The target was a bacterial gamma carbonic anhydrase family protein.

Target sequence: MNKDKMMQKPVIHDTVYLAPGARVTGSVVIGANCTIWPGAVLRGDEDDIVIGERSNVQDNAVLHQSIGLPVIIGNDVTIGHLAIVHSATIGNNVLIGMGAIVLDGAVVEDNVLIGAGALIAPNKRIPSGSLVVGSPGRVIRKLTEDEIAGISKNAADYVALGEAYQNVE

Starting minibinder: SREDYIDFALTLVYEAQQKGIKIMTREIAREIYDEFVEHDEKEDLEIEDEMLEELAKLIRDGKFTQEIAEEVVDKYVN

The predicted pose of the binder on its target:
């Protein structure tokens, strides 16, 4: 337990949409145009959670960490429904599928798609451009250019959705 | 290699799910295979029509698991 981290107040850019029921506590930094959806839990009480820009943490997803192993998430990242990212580093333009689990010390490079329900083992490095499926996770091929663009489009769609929710009268 | 065919089999079921393919035929599986080997620069990797049909049938019948697909691959890769 890291008392300094649990006492910190999250630093959340004022463009971020925090849905009702999202819970963000401790050492958490969230960049511009991110969206945090109902039931998501971002608990920065053991180490840092840092999220870049235009990323989304969907319904009931969980970000947590062990002491010494922060959660680092880049730009244009989708953390799907019920996904768990624990003490891992996620690059830019990554889709973490619903129900996937990314474990301590894993590094997911840019432009990666982790399929629904996949398990990324501790300390596993997933190379840029990979499609990963299964438990334990297996790189089964490279993503196509259209699939990489689809990850970007999904992130952009969530930014627009968050703006729409903020504008509901 | 054996692993390449397993990667393809998993790609086949992934593509079926993502594209909403209701009936996986050998012809559709062949198209997916051709894209798979071209995209990953594995054009010299050949697959028998019988193996394609067995994998497609697993998907069509709702019986696909990685374990069963590996068994199918092992029948053709010796």

All structures and binding effects here were computed, not measured, and may be mistaken.

We began with E3Q and F36M. The binder's Glu3, in helix 1, made a salt bridge and a backbone hydrogen bond with target Arg138, while Phe36, in helix 2, lay against target Arg141. When we introduced both, what we saw was far looser predicted binding. No reliable pose emerged. Glutamine gave up a charge and methionine a flat ring, and either could have mattered.

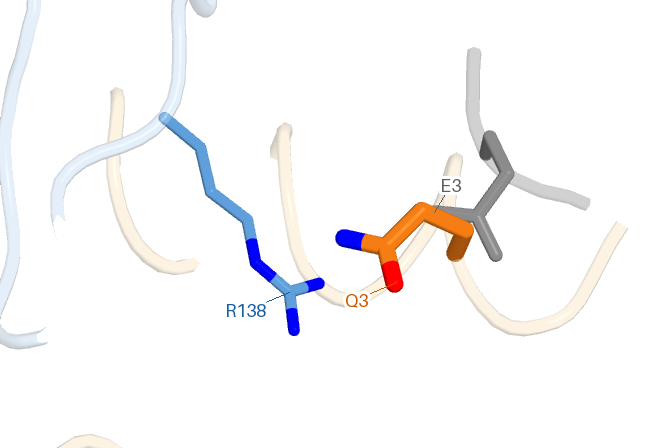
E3Q near target Arg138, with the old side chain gray, the new one orange and target residues blue. Dashes in these pictures mark polar contacts in a single prediction; the text counts only contacts that most of the models share.

Next came F36M with H39Q. Phe36 rested on target Arg141, and His39, also in helix 2, touched target Lys142, Leu143 and Thr144, hydrogen-bonding to the backbone of the first two. With these mutations, predicted binding weakened sharply. The model could not place the binder with confidence. Met36 was common to both designs so far, which cast suspicion on it without clearing its partners.

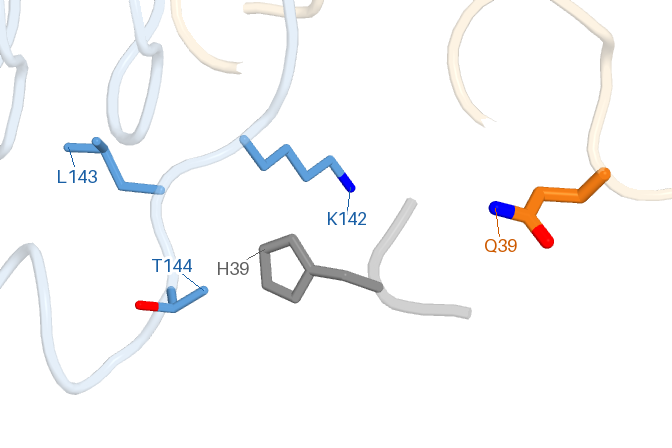
H39Q laid onto the earlier design's pose, beside target Lys142, Leu143 and Thr144.

In helix 1, Asp7 formed a salt bridge with target Arg138 and touched Ile140, and Thr11 leaned on target Arg141. We changed both, making D7N and T11N. The predicted outcome for binding was an improvement. Asn7 hydrogen-bonded to Arg138 and still touched Ile140, Asn11 hydrogen-bonded to Arg141, and the binder's Leu10 gained contact with target Val133. Short amides apparently suited these arginines, although we could not divide the credit. This design became the parent sequence.

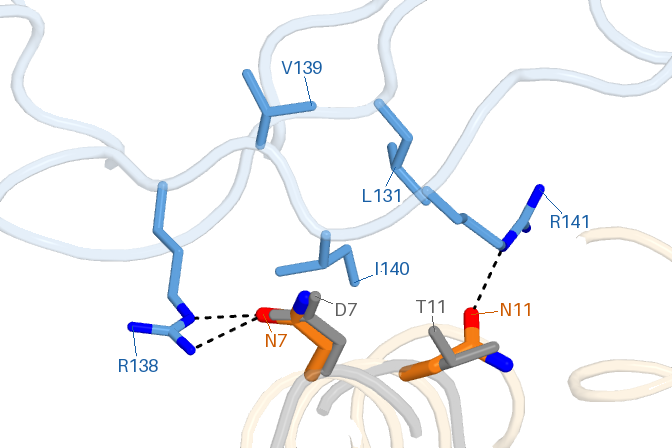
D7N and T11N with target Arg138, Ile140 and Arg141.

Then we tried L10Y and D40Y. Leu10 sat against target Val133 and Ile140, whereas Asp40, in helix 2, only grazed target residues 140 to 142. The variant was predicted to bind worse. Tyr10 kept leucine's partners and added Arg138, Tyr40 lay on Arg141, and the binder's Asn11 now touched Ile140. The extra contact did not explain the decline; perhaps the rings fitted awkwardly, or the acid near Arg141 was missed.

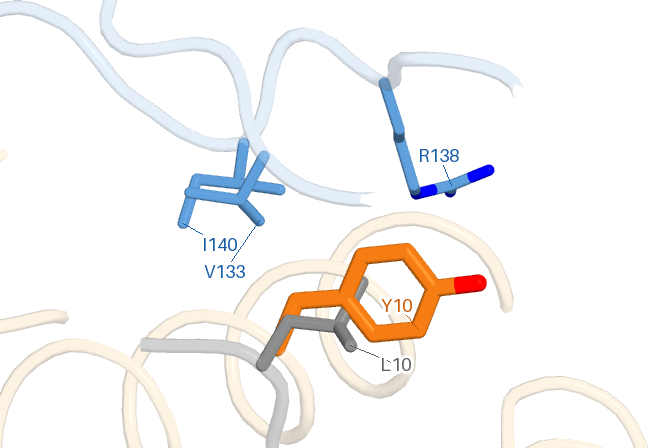
L10Y with target Val133, Arg138 and Ile140.

Another design combined V13F and F36Y. Val13, in helix 1, had no lasting contact with the target, and Phe36 lay on target Arg141. Carrying these mutations, the modelled complex appeared more stable than that of the parent sequence. Tyr36 stayed on Arg141 and added a hydrogen bond to the backbone of target Ile140, while the binder's His39 stopped packing against Lys142. Phe13 made no steady contact either, so any help from it was probably indirect. We carried both mutations forward.

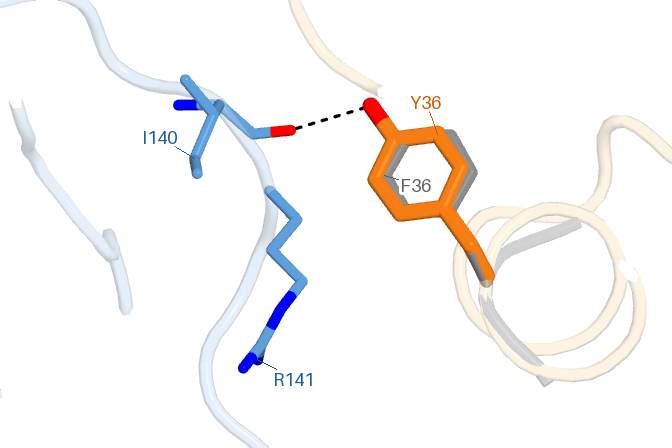
F36Y with target Ile140 and Arg141.

We turned to N11H and Y14W, both in helix 1. Asn11 hydrogen-bonded to target Arg141, and Tyr14 covered the hydrophobic target residues Leu131 and Val133. When these mutations entered the parent sequence, predicted binding declined. His11 kept the hydrogen bond and also packed against Arg141, and Trp14 spread further, onto target Leu113 and Gly115. The contacts offered no clear reason, though larger side chains may have seated the helix less comfortably.

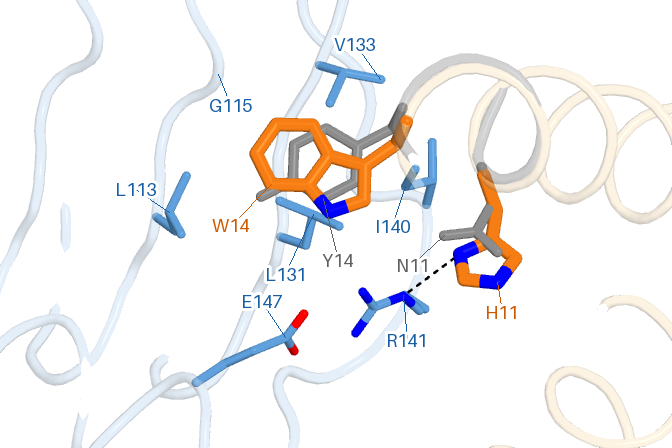
Y14W and N11H with target Leu113, Gly115, Leu131, Val133 and Arg141.

In helix 2 we paired H39S with D40W. His39 hydrogen-bonded to the backbone of target Lys142 and touched Thr144, and Asp40 rested on target Arg141. On introducing the pair, we saw looser binding in the prediction. Ser39 lost steady contact, presumably being too short. Trp40 touched Arg141, Lys142 and Thr144, but a broad ring seemed a poor trade for the lost hydrogen bond and negative charge.

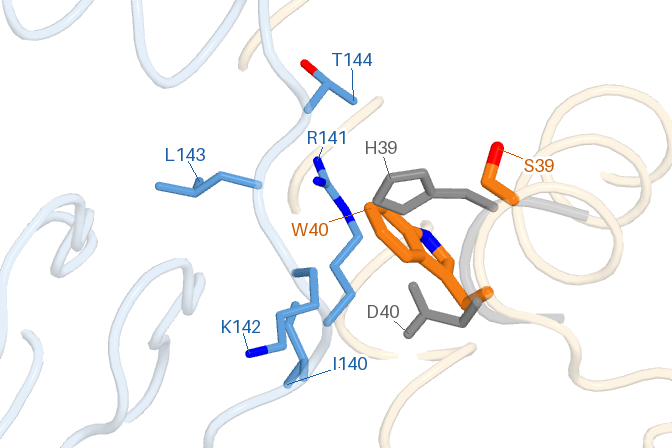
D40W and H39S beside target Arg141, Lys142 and Thr144.

The next mutations were Y14N and Q66D. Tyr14 lay across target Leu131 and Val133, while Gln66, in helix 4, scarcely reached target Arg138. With these two, computed binding weakened greatly. There was no trustworthy pose to inspect. A small polar asparagine would cover that hydrophobic patch poorly, making it the likelier cause, though Asp66 could have contributed.

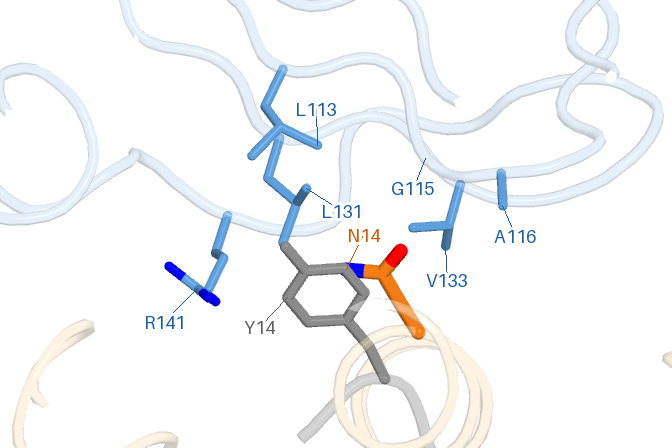
Y14N near target Leu131 and Val133.

Back in helix 1, Ile6 packed against target Arg138, and Asn7 hydrogen-bonded to that arginine while touching Ile140. The changes we made were I6Y and N7L. The predicted outcome was a steep decline in binding. The binder's position became uncertain. Leucine's side chain could not supply the hydrogen bond, and tyrosine may have crowded the arginine.

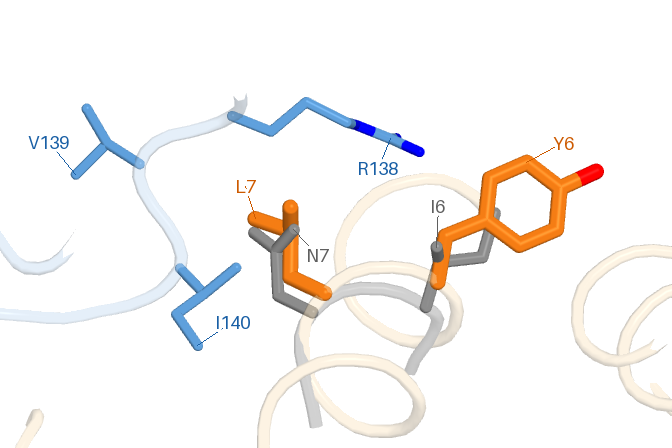
N7L and I6Y near target Arg138, Val139 and Ile140.

We then tried Y36F with D40E. Tyr36 and Asp40 both touched target Arg141, and the tyrosine also hydrogen-bonded to the backbone of Ile140. This variant probably bound better, according to the model. Phe36 gave up that hydrogen bond but stayed on Arg141. Glu40 touched Arg141 and hydrogen-bonded to the backbone of target Lys142, and the binder's His39 packed against Lys142 again. Glutamate's extra methylene plausibly supplied reach while preserving charge, though it was not tested alone. This became the parent sequence.

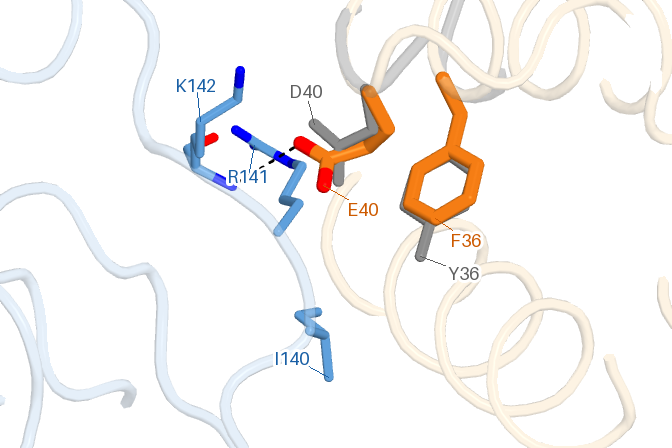
D40E and Y36F with target Ile140, Arg141 and Lys142.

After that came Y14A and E41W. Tyr14 covered target Leu131 and Val133, and Glu41, in the loop after helix 2, just brushed target Lys142. With both aboard, the modelled complex appeared far less stable than the parent's. No dependable arrangement was found. Together with the asparagine result, this suggested that position 14 needed a substantial hydrophobic surface, although Trp41 might have shared the blame.

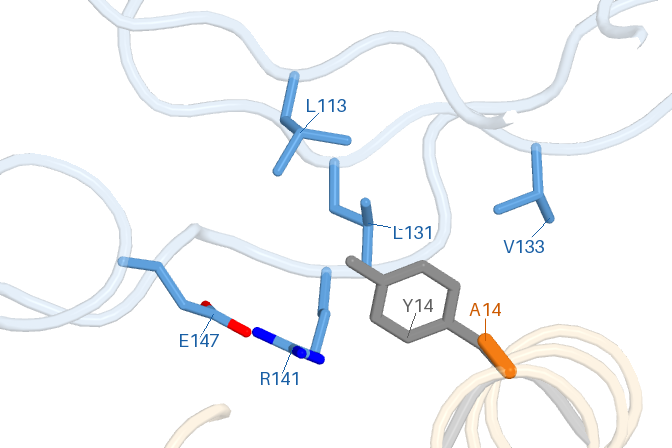
Y14A laid onto the earlier design's pose, near target Leu131 and Val133.

Another design joined I6V and H39S. Ile6 touched target Arg138, while His39 touched target Lys142 and Thr144 and hydrogen-bonded to the Lys142 backbone. When both went into the parent sequence, predicted binding declined. Val6 still reached Arg138, but Ser39 again had no lasting contact. Losing histidine's hold on this stretch was the simplest explanation.

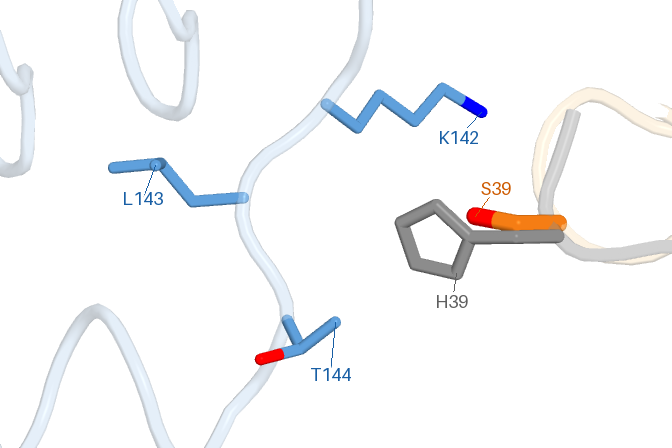
H39S with target Lys142, Leu143 and Thr144.

We next combined F36Y with Q66R. Phe36 lay on target Arg141, and Gln66 was only in glancing contact with target Arg138. With the two introduced, what we saw was much looser predicted binding. The model settled on no convincing pose. Tyr36 had belonged to an improved design earlier, so repulsion between Arg66 and Arg138 was a reasonable suspect. However, tyrosine might also have fitted differently alongside Glu40.

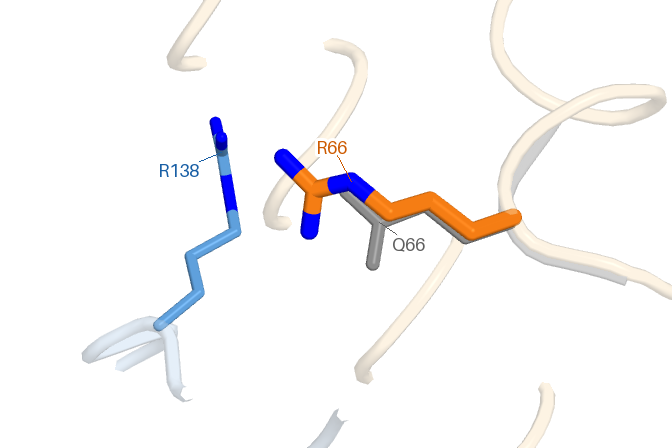
Q66R laid onto the earlier design's pose, near target Arg138.

E15I and E40Y followed. Glu15, in helix 1, formed a salt bridge with target Arg141 but also sat near the like-charged target Glu147. Glu40 touched Arg141 and hydrogen-bonded to the Lys142 backbone. With these mutations, predicted binding weakened severely. The pose was too uncertain to read. Removing both acids around Arg141 probably cost more than any relief from repulsion by Glu147.

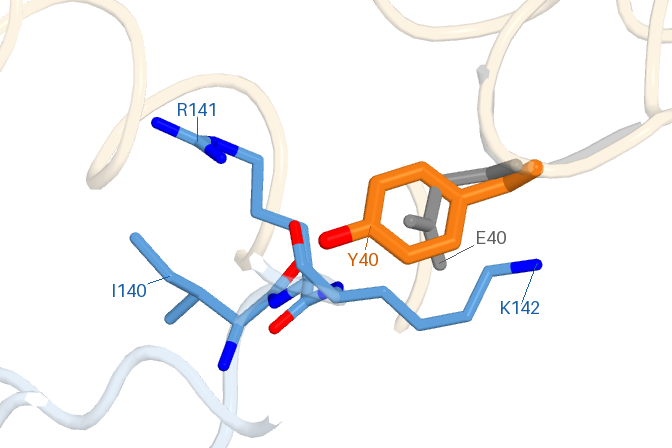
E40Y laid onto the earlier design's pose, beside target Ile140, Arg141 and Lys142.

We then made the changes N11Y and H39Q. Asn11 hydrogen-bonded to target Arg141, and His39 held the Lys142 backbone while touching that residue and Thr144. The computed outcome for binding was a large decline. No well-defined complex resulted. Tyrosine may have been too bulky beside Arg141, and glutamine, though capable of hydrogen bonding, may not have reproduced the fit of histidine's ring.

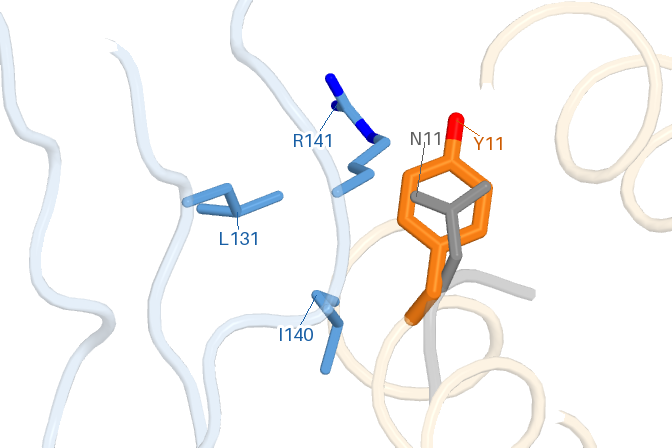
N11Y near target Leu131, Ile140 and Arg141.

Next we paired N7Q with E40Y. Asn7 hydrogen-bonded to target Arg138 and touched Ile140, while Glu40 engaged target Arg141 and the Lys142 backbone. The variant was expected to bind far worse. Again the binder could not be placed reliably. Glutamine kept the amide but may have been too long. Every design with an aromatic residue at position 40 had fallen behind its parent, so Tyr40 was at least as suspect.

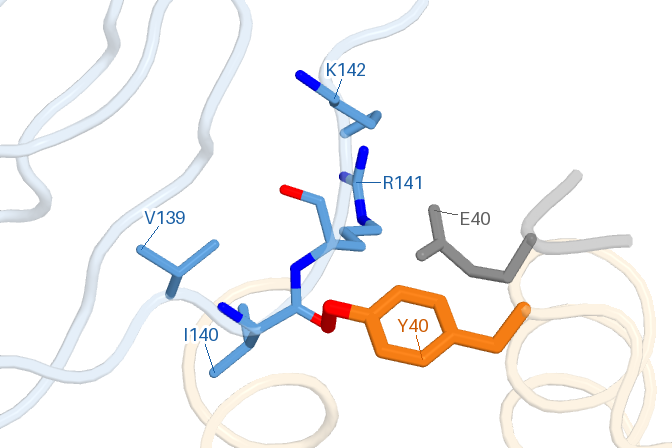
E40Y near target Ile140, Arg141 and Lys142.

Returning to helix 1, we tried N11L and E15M. Both original residues engaged target Arg141, Asn11 through a hydrogen bond and Glu15, close to target Glu147, through a salt bridge. Carrying these mutations, the modelled complex appeared much less stable than the parent's. Leu11 packed against Ile140 and Arg141, and Met15 made no steady contact. Hydrophobic packing apparently could not replace the arginine's polar partners.

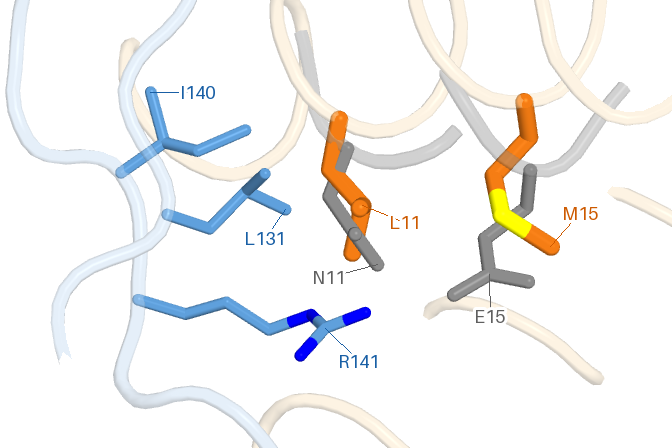
N11L and E15M with target Leu131, Ile140 and Arg141.

The best design overall was the one produced by Y36F and D40E. It differed from the start by D7N, T11N, V13F and D40E, had a confidently modelled interface, and was predicted to bind far better.

Final sequence: SREDYINFALNLFYEAQQKGIKIMTREIAREIYDEFVEHEEKEDLEIEDEMLEELAKLIRDGKFTQEIAEEVVDKYVN

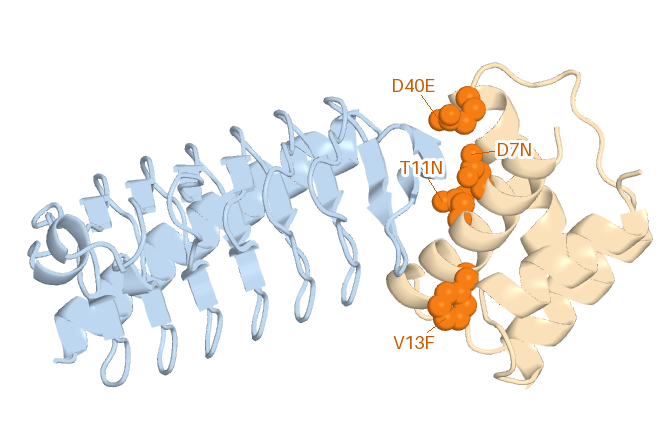
The whole final complex, with the target pale blue, the binder pale orange and side chains that differ from the start as orange spheres.

So what did this target want? Mutations always came in pairs, so single positions remained inferences, but the predictions favored a binder that surrounded two target arginines with suitable partners. For Arg138, that meant an acid at binder position 3, an aliphatic residue at 6 and a short amide at 7. For Arg141, it meant a short amide at 11, acids at 15 and 40, and an aromatic ring at 36, with phenylalanine in the best design.

Alongside these, the predictions favored leucine at 10 and tyrosine at 14 over the target's hydrophobic Leu131, Val133 and Ile140, with His39 and Glu40 reaching the Lys142 backbone. They argued against shrinking 14 or 39, stripping polar partners from the arginines, and placing methionine at 36 or a charge at 66. They also discouraged extra bulk at 6, 10, 11 and 14 and aromatic rings at 40, since touching more of the target repeatedly failed to improve predicted binding.